The starting design is a nanobody set against a lactococcin 972 family bacteriocin from Olsenella profusa. All structures and outcomes here come from a prediction model, and none has been tested in an assay.

Target sequence: MTPVSAFAATPSTDQTTVQEHGTVVDLVVPGRHVQYPSEGGTWEYGFWNAMFRSYYTVGRCHGSTAIANGRTMRSIDTAAGRRSIAEIHGLNGPMTSAQYYYRVC

Starting nanobody: QVQLVESGGGLVQAGGSLRLSCAASGRTSSILAMGWFRQAQGKEREFVATILFINRRTYYTNSVKGRFTISRDDATNTVYLQMNSLKPEDTAIYYCAALPFKEDSWLFNPEDYDYWGQGTQVTVSS

Co-folded model of the target and the binder:
Amino acid sequence: MTPVSAFAATPSTDQTTVQEHGTVVDLVVPGRHVQYPSEGGTWEYGFWNAMFRSYYTVGRCHGSTAIANGRTMRSIDTAAGRRSIAEIHGLNGPMTSAQYYYRVC
Amino acid sequence: QVQLVESGGGLVQAGGSLRLSCAASGRTSSILAMGWFRQAQGKEREFVATILFINRRTYYTNSVKGRFTISRDDATNTVYLQMNSLKPEDTAIYYCAALPFKEDSWLFNPEDYDYWGQGTQVTVSS
Repeated sequence: MTPVSAFAATPSTDQTTVQEHGTVVDLVVPGRHVQYPSEGGTWEYGFWNAMFRSYYTVGRCHGSTAIANGRTMRSIDTAAGRRSIAEIHGLNGPMTSAQYYYRVC
Repeated sequence: QVQLVESGGGLVQAGGSLRLSCAASGRTSSILAMGWFRQAQGKEREFVATILFINRRTYYTNSVKGRFTISRDDATNTVYLQMNSLKPEDTAIYYCAALPFKEDSWLFNPEDYDYWGQGTQVTVSS
């Protein structure tokens, strides 16, 4: 079982600033992982079917982001109830590192 | 609007060390990464190093690995580039740059970075 660490970008002065939440996976472990953030909803992330994926569904404005192999993909701000999508095509490798984030607006 | 101010450049002998600083101010909470690019005379701007803000993961171009270290001071929003074992080929204008979260970008591509400092000259003499 790969341990998952979550980090958040915490705003220091601007209360309208979007806070990104996330995890870092230093080795790509294939498969879908699911978490239920304190902000609500369902956050799915991981590597499967040749893509690094971060998907989030919640009852408020939201988004998701994936970072893999030097590429970043950030979803648009997504309406309540719809799934936000961040996907990066790639191959699973032994030294591949990926990062996954979600946000609420 | 993010403002970046570099400092720490100068003239140094080969084998020596310099530490570059880049202080960020303004709307820094949406920054994904800050890093350094350099431009030698007659060449295009090239990636040197970058650090992710959320988790401090670092990336380096191959020619500086083991010699340069990028780091961040969270309290001051300042990013540092410690440059050791400097060589004449490291001579360039060094630019600090910031990449905000956005739809599609590459950490190593200068054209994807939205905010830039004015640059600081590093000259390494033999």

Residues are numbered sequentially along each chain, without an antibody numbering scheme. The nanobody's CDR3 runs alongside target residues G70 to R74, pairing backbone to backbone: E103 with target R74, S105 with target T72, and L107 with target G70. Binder D104 forms a salt bridge with target R71, binder W106 and F108 lie against target G70, and binder F101 rests on target E20, T65 and R74.

In CDR1, L32 touches target I67 and T72. In CDR2, I54 meets target F7, E20 and Y101, N55 and Y59 hydrogen-bond to target Q99, and R57 forms a salt bridge with target D26. This design is the first lead, and each variant is made from the current lead and compared with it.

The first variant is N55->I in CDR2, where the asparagine lies on target V24 as well as bonding to target Q99. The substitution is expected to help. Isoleucine gives up the hydrogen bond but packs against target G22, T23, V24, Q99 and Y101, and binder L52 gains contact with target I67 and Q99. Broader nonpolar packing probably outweighs the lost bond, since valine, a tyrosine ring and the carbon stem of glutamine all offer surface that suits a hydrocarbon side chain. This variant becomes the current lead.

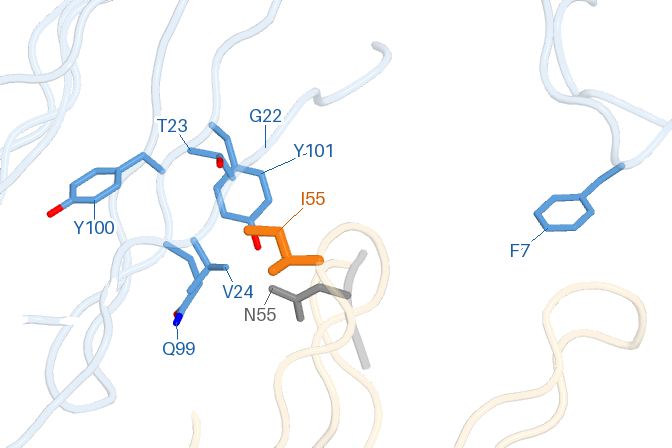
N55->I beside target G22, T23, V24, Q99 and Y101, with the old side chain in gray, the new one in orange and target residues in blue. The close-ups each come from a single predicted structure, whose polar contacts are dashed; the text follows the consensus of the predictions, so the two can differ.

Next door, I54->F replaces an isoleucine that now touches target E20 and Y101. This is expected to hurt. Phenylalanine keeps the contact with E20 but loses Y101, which suggests that a flat ring cannot settle where the compact, branched side chain sits. The lead keeps I54.

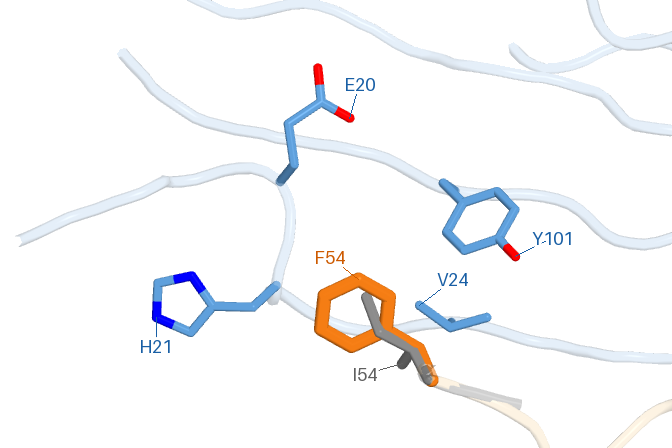
I54->F near target E20, H21, V24 and Y101, with the old binder laid onto the new pose.

I54->S puts a small polar residue at the same spot against target E20 and Y101. It too is expected to hurt, and is set aside. Serine only grazes Y101 and no longer packs on E20, so it probably has too little carbon surface to stand in for isoleucine.

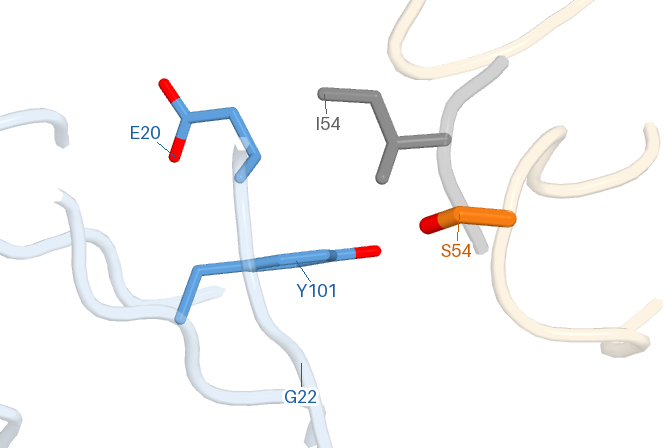
I54->S with target E20, G22 and Y101.

With I55->L, the residue lying across target G22, T23, V24, Q99 and Y101 is exchanged for its isomer. The change is expected to help greatly. Leucine touches the same residues, so the contacts alone do not explain the gain. It branches one carbon farther from the backbone than isoleucine, which may let it fit the patch more closely or ease strain in the loop. The variant with L55 is now the current lead.

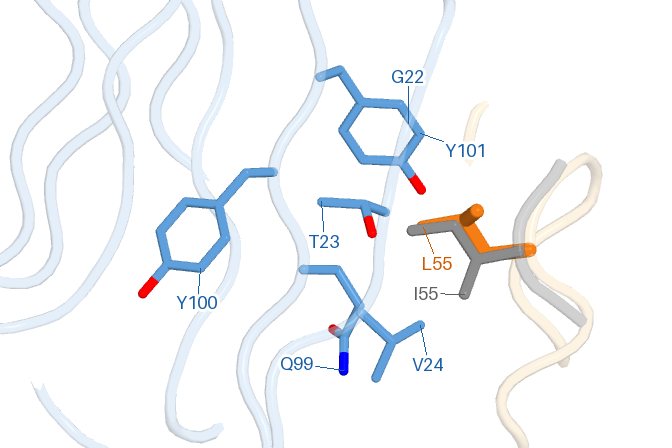
I55->L among target G22, T23, V24, Q99 and Y101.

In CDR1, L32->F alters a leucine that sits against target I67, T72 and Y101 in this lead. It is expected to hurt badly. The ring retains only I67, while binder L52 loses target I67 and Q99 and binder L55 loses target Q99. A likely reading is that the extra bulk disturbs the seating of CDR2. L32 stays.

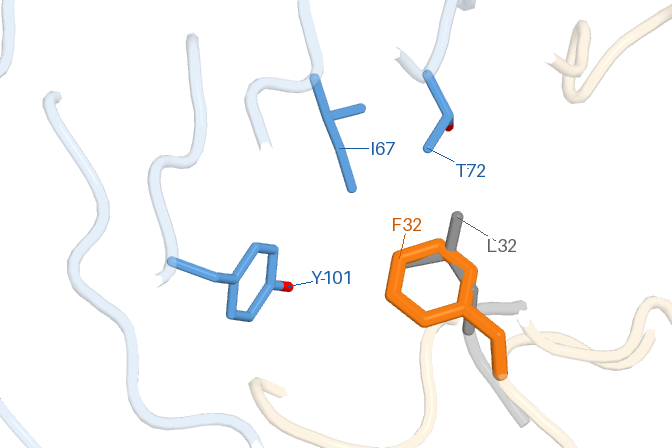
L32->F with target I67, T72 and Y101.

F108->Y adds a hydroxyl to the CDR3 ring that rests on target G70. The variant is expected to make little difference. Tyrosine rests on G70 just as phenylalanine does. Glycine has no side chain, so either ring can probably lie close to its backbone, with the hydroxyl contributing little. The lead retains F108.

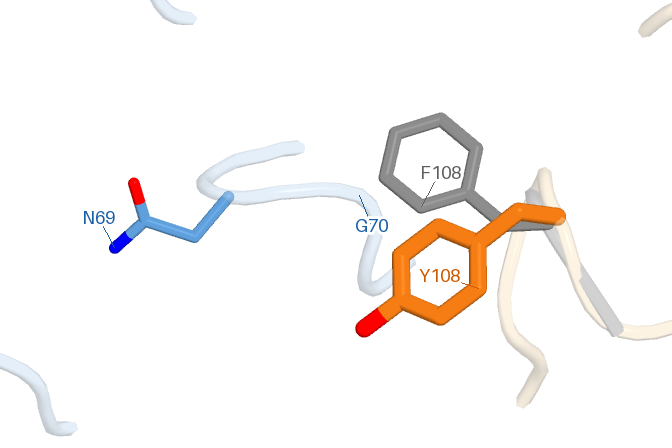
F108->Y next to target N69 and G70.

I54->F is now made in the lead carrying L55, where the isoleucine packs only on target E20. Here it is expected to hurt considerably. Phenylalanine still touches E20, so no lost contact accounts for the drop. With either neighbor at position 55, the ring appears to suit this spot less well than isoleucine, which is kept.

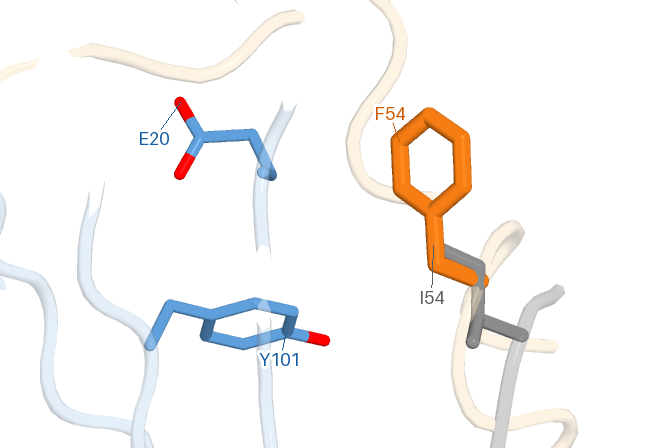
I54->F alongside target E20 and Y101.

K102->E reverses the charge of a CDR3 lysine that only brushes target T72 and R74. The reversal is expected to hurt a great deal and is dropped. Glutamate makes the same marginal contact and forms no salt bridge with R74, although an acid near an arginine might look attractive. The contacts offer no explanation for the loss.

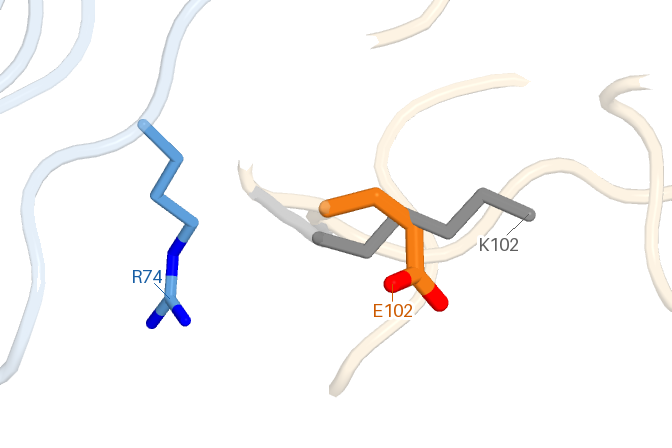
K102->E near target R74.

D104->E lengthens the CDR3 acid that forms a salt bridge with target R71 and packs on target M73. This is expected to leave binding about the same. Glutamate preserves both interactions, probably because the long, flexible arginine can meet a carboxylate at either reach. D104 remains in the lead.

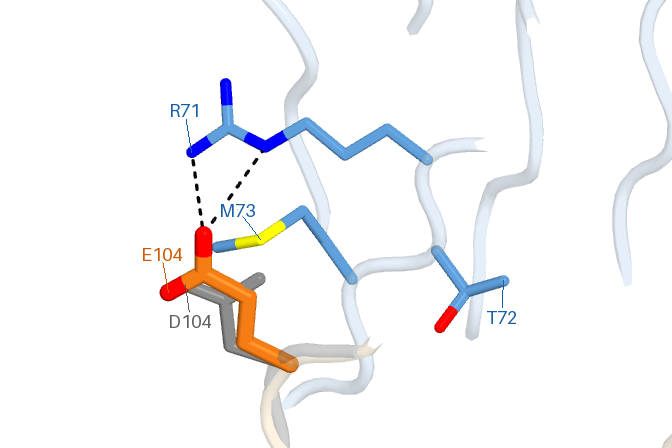
D104->E with target R71, T72 and M73.

L55->G removes the side chain that covers target G22, T23, V24, Q99 and Y101. The removal is expected to hurt severely. Glycine hardly reaches Y101, and the nanobody shifts on the target: binder L32 loses target I67 and Y101, and binder L52 loses target Q99. The leucine, which is retained, therefore seems to hold its neighbors in position as well as making contacts of its own.

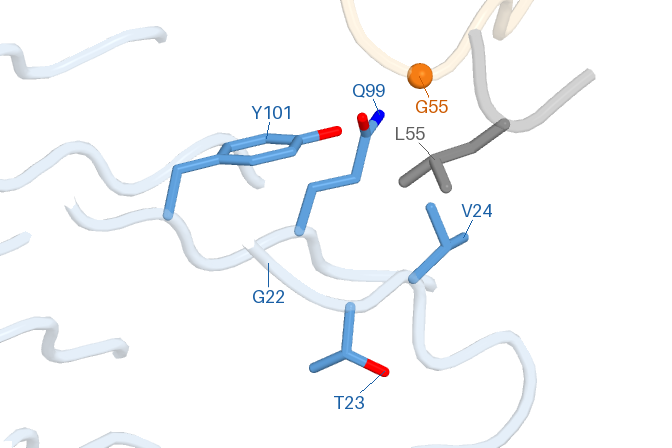
L55->G opposite target G22, T23, V24, Q99 and Y101.

L55->E instead brings a charged side chain to the leucine's patch of target G22, T23, V24, Q99 and Y101. It is expected to hurt substantially. Glutamate touches T23 and Y101 and hydrogen-bonds to Y101, but leaves the rest uncovered, and binder L32 and F101 both lose contact with that target tyrosine. A hydrogen bond probably cannot repay the lost packing and the cost of drawing a charge partly out of water. The lead is unchanged.

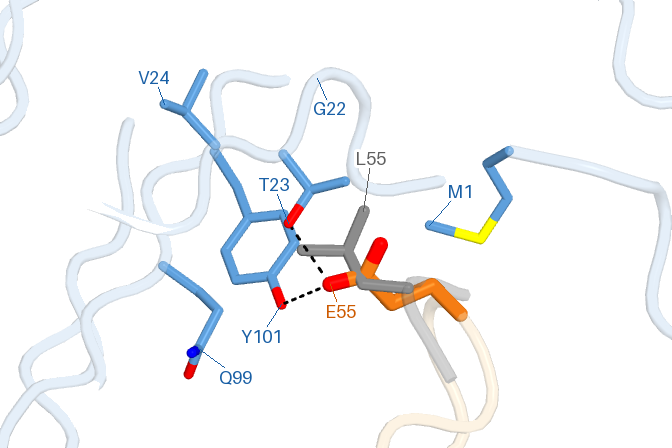
L55->E with target G22, T23, V24, Q99 and Y101.

Back in CDR1, L32->M swaps the leucine on target I67, T72 and Y101 for an unbranched nonpolar residue. This is expected to hurt. Methionine holds I67 and T72 but misses Y101. In CDR3, S105 loses some of its hydrogen bonding to target T72, and L107 stops packing on it. Nonpolar character alone seems insufficient, and leucine's shape may help CDR3 sit properly. The substitution is not carried forward.

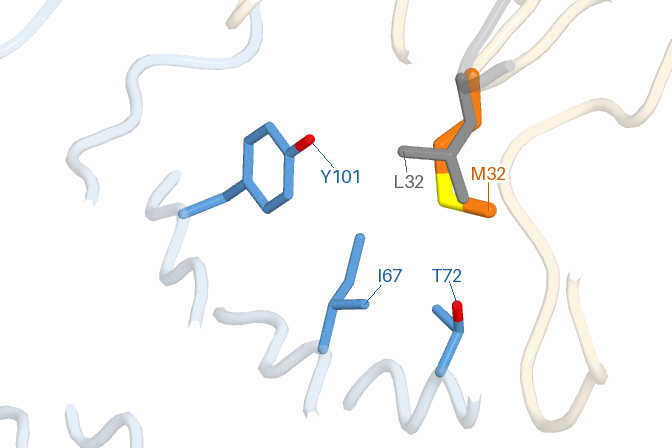
L32->M against target I67, T72 and Y101.

L52->S changes the CDR2 leucine that lies on target I67 and Q99. The variant is expected to hurt heavily. No reliable binding arrangement emerges, so new contacts cannot be described. Serine may simply be too short and polar to cover I67, though that is an inference from chemistry alone. L52 is kept.

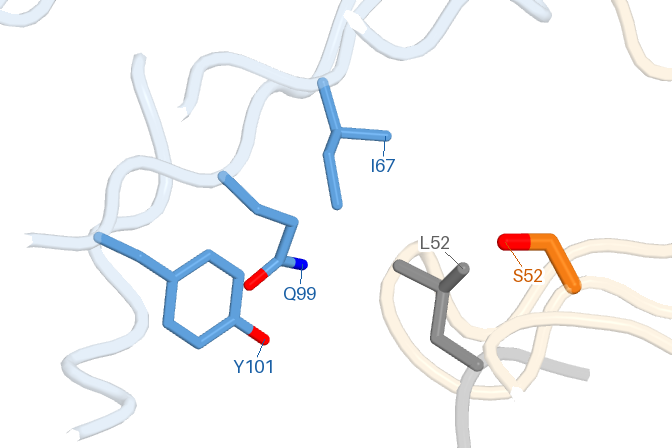
L52->S with target I67, Q99 and Y101.

K102->R keeps the positive charge at the CDR3 position that skims target T72 and R74. It is expected to hurt sharply, and the lysine stays. Arginine also scarcely touches those residues, leaving the result unexplained by contacts. Since both keeping and reversing the charge fare poorly, charge alone is unlikely to be what lysine provides.

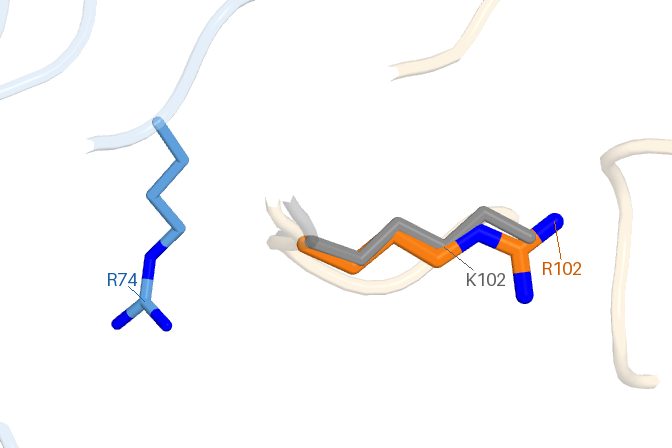
K102->R near target R74.

L52->Q offers a longer polar side chain in place of the leucine on target I67 and Q99. This is expected to hurt. Glutamine hydrogen-bonds to Q99 but gives up the packing, and in CDR3, S105 loses some hydrogen bonding to target T72 while L107 loses contact with it. The milder loss than with serine may reflect glutamine's greater size, but nonpolar contact with I67 appears to matter more than the new bond. The lead keeps its leucine.

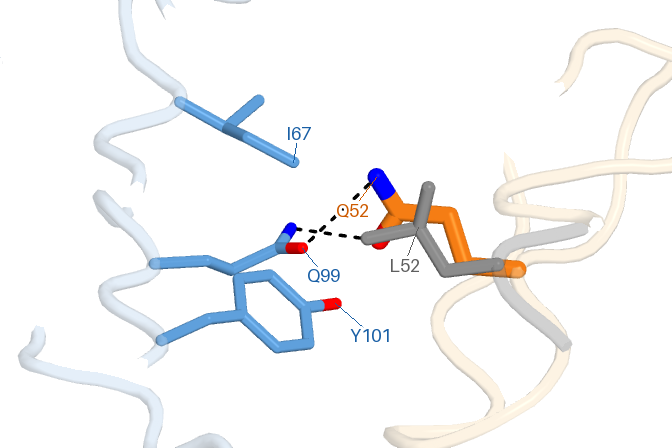
L52->Q with target I67, Q99 and Y101.

L32->Y places a hydroxyl-bearing ring where leucine meets target I67, T72 and Y101. It is expected to hurt markedly and is discarded. The nanobody finds no convincing placement on the target. Together with the phenylalanine and methionine variants, this suggests a site that fits leucine closely and is especially intolerant of aromatic bulk.

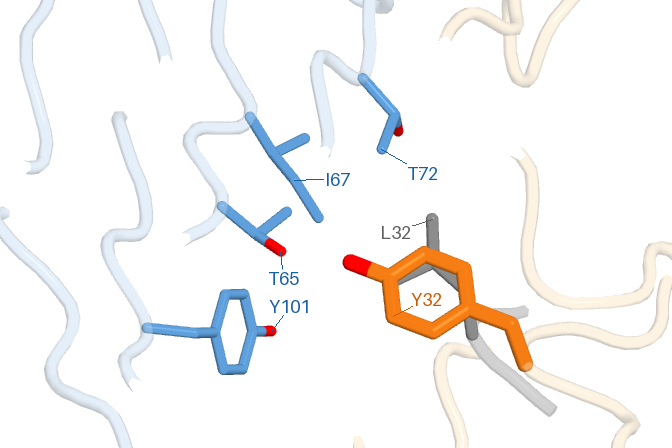
L32->Y among target T65, I67, T72 and Y101.

K102->I puts a branched, uncharged residue in place of the lysine that glances off target T72 and R74. The substitution is expected to hurt greatly, so it is not adopted. Isoleucine's contact is just as faint, while in CDR2, R57 loses its salt bridge with target D26. That distant loss does not explain the other substitutions at this position. Lysine may support the shape of CDR3, but its role remains uncertain.

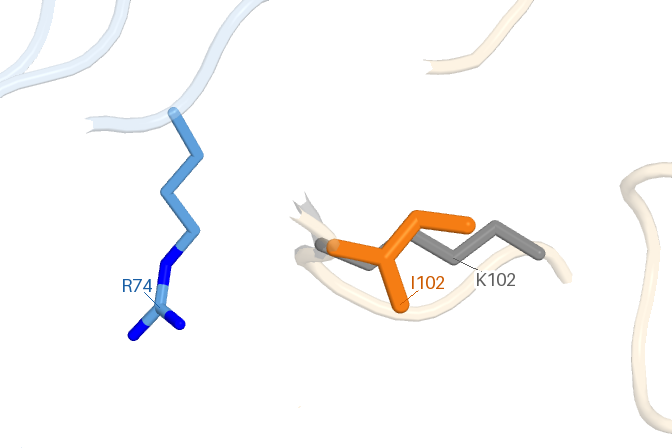
K102->I near target R74.

The best design overall is the lead with L55, which differs from the start only by N55->L, reached by way of isoleucine. Its predicted binding is far better than that of the starting design, although confidence in the modelled interface is only moderate.

Final nanobody: QVQLVESGGGLVQAGGSLRLSCAASGRTSSILAMGWFRQAQGKEREFVATILFILRRTYYTNSVKGRFTISRDDATNTVYLQMNSLKPEDTAIYYCAALPFKEDSWLFNPEDYDYWGQGTQVTVSS

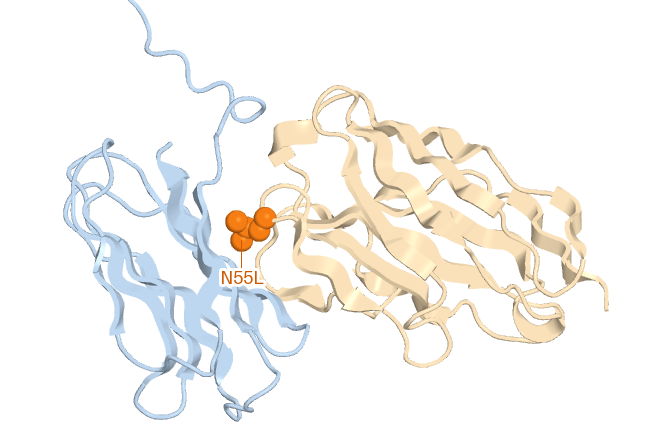
The whole final complex, with the target in pale blue, the binder in pale orange and the side chain that differs from the start as orange spheres.

For this target, the predictions favor branched nonpolar side chains that sit together around target I67, Q99 and Y101. Binder position 55 does best with leucine spanning target G22, T23, V24, Q99 and Y101. Leucine is also preferred at binder 32, on target I67, T72 and Y101, and at binder 52, on target I67 and Q99, while isoleucine suits binder 54 beside target E20.

The favored design also keeps the CDR3 backbone paired with target G70, T72 and R74. An acid at binder 104 faces target R71, with aspartate and glutamate about equal, and either phenylalanine or tyrosine at binder 108 covers target G70. Binder R57 against target D26, Y59 against target Q99, and the packing of F101 and W106 complete the main interface, though none of these was varied.

The predictions argue against aromatic rings at binder 32 and 54, methionine at 32, small residues at 52, 54 and 55, and trading nonpolar packing at 52 or 55 for a hydrogen bond. They also favor leaving binder K102 alone, even though it hardly touches the target.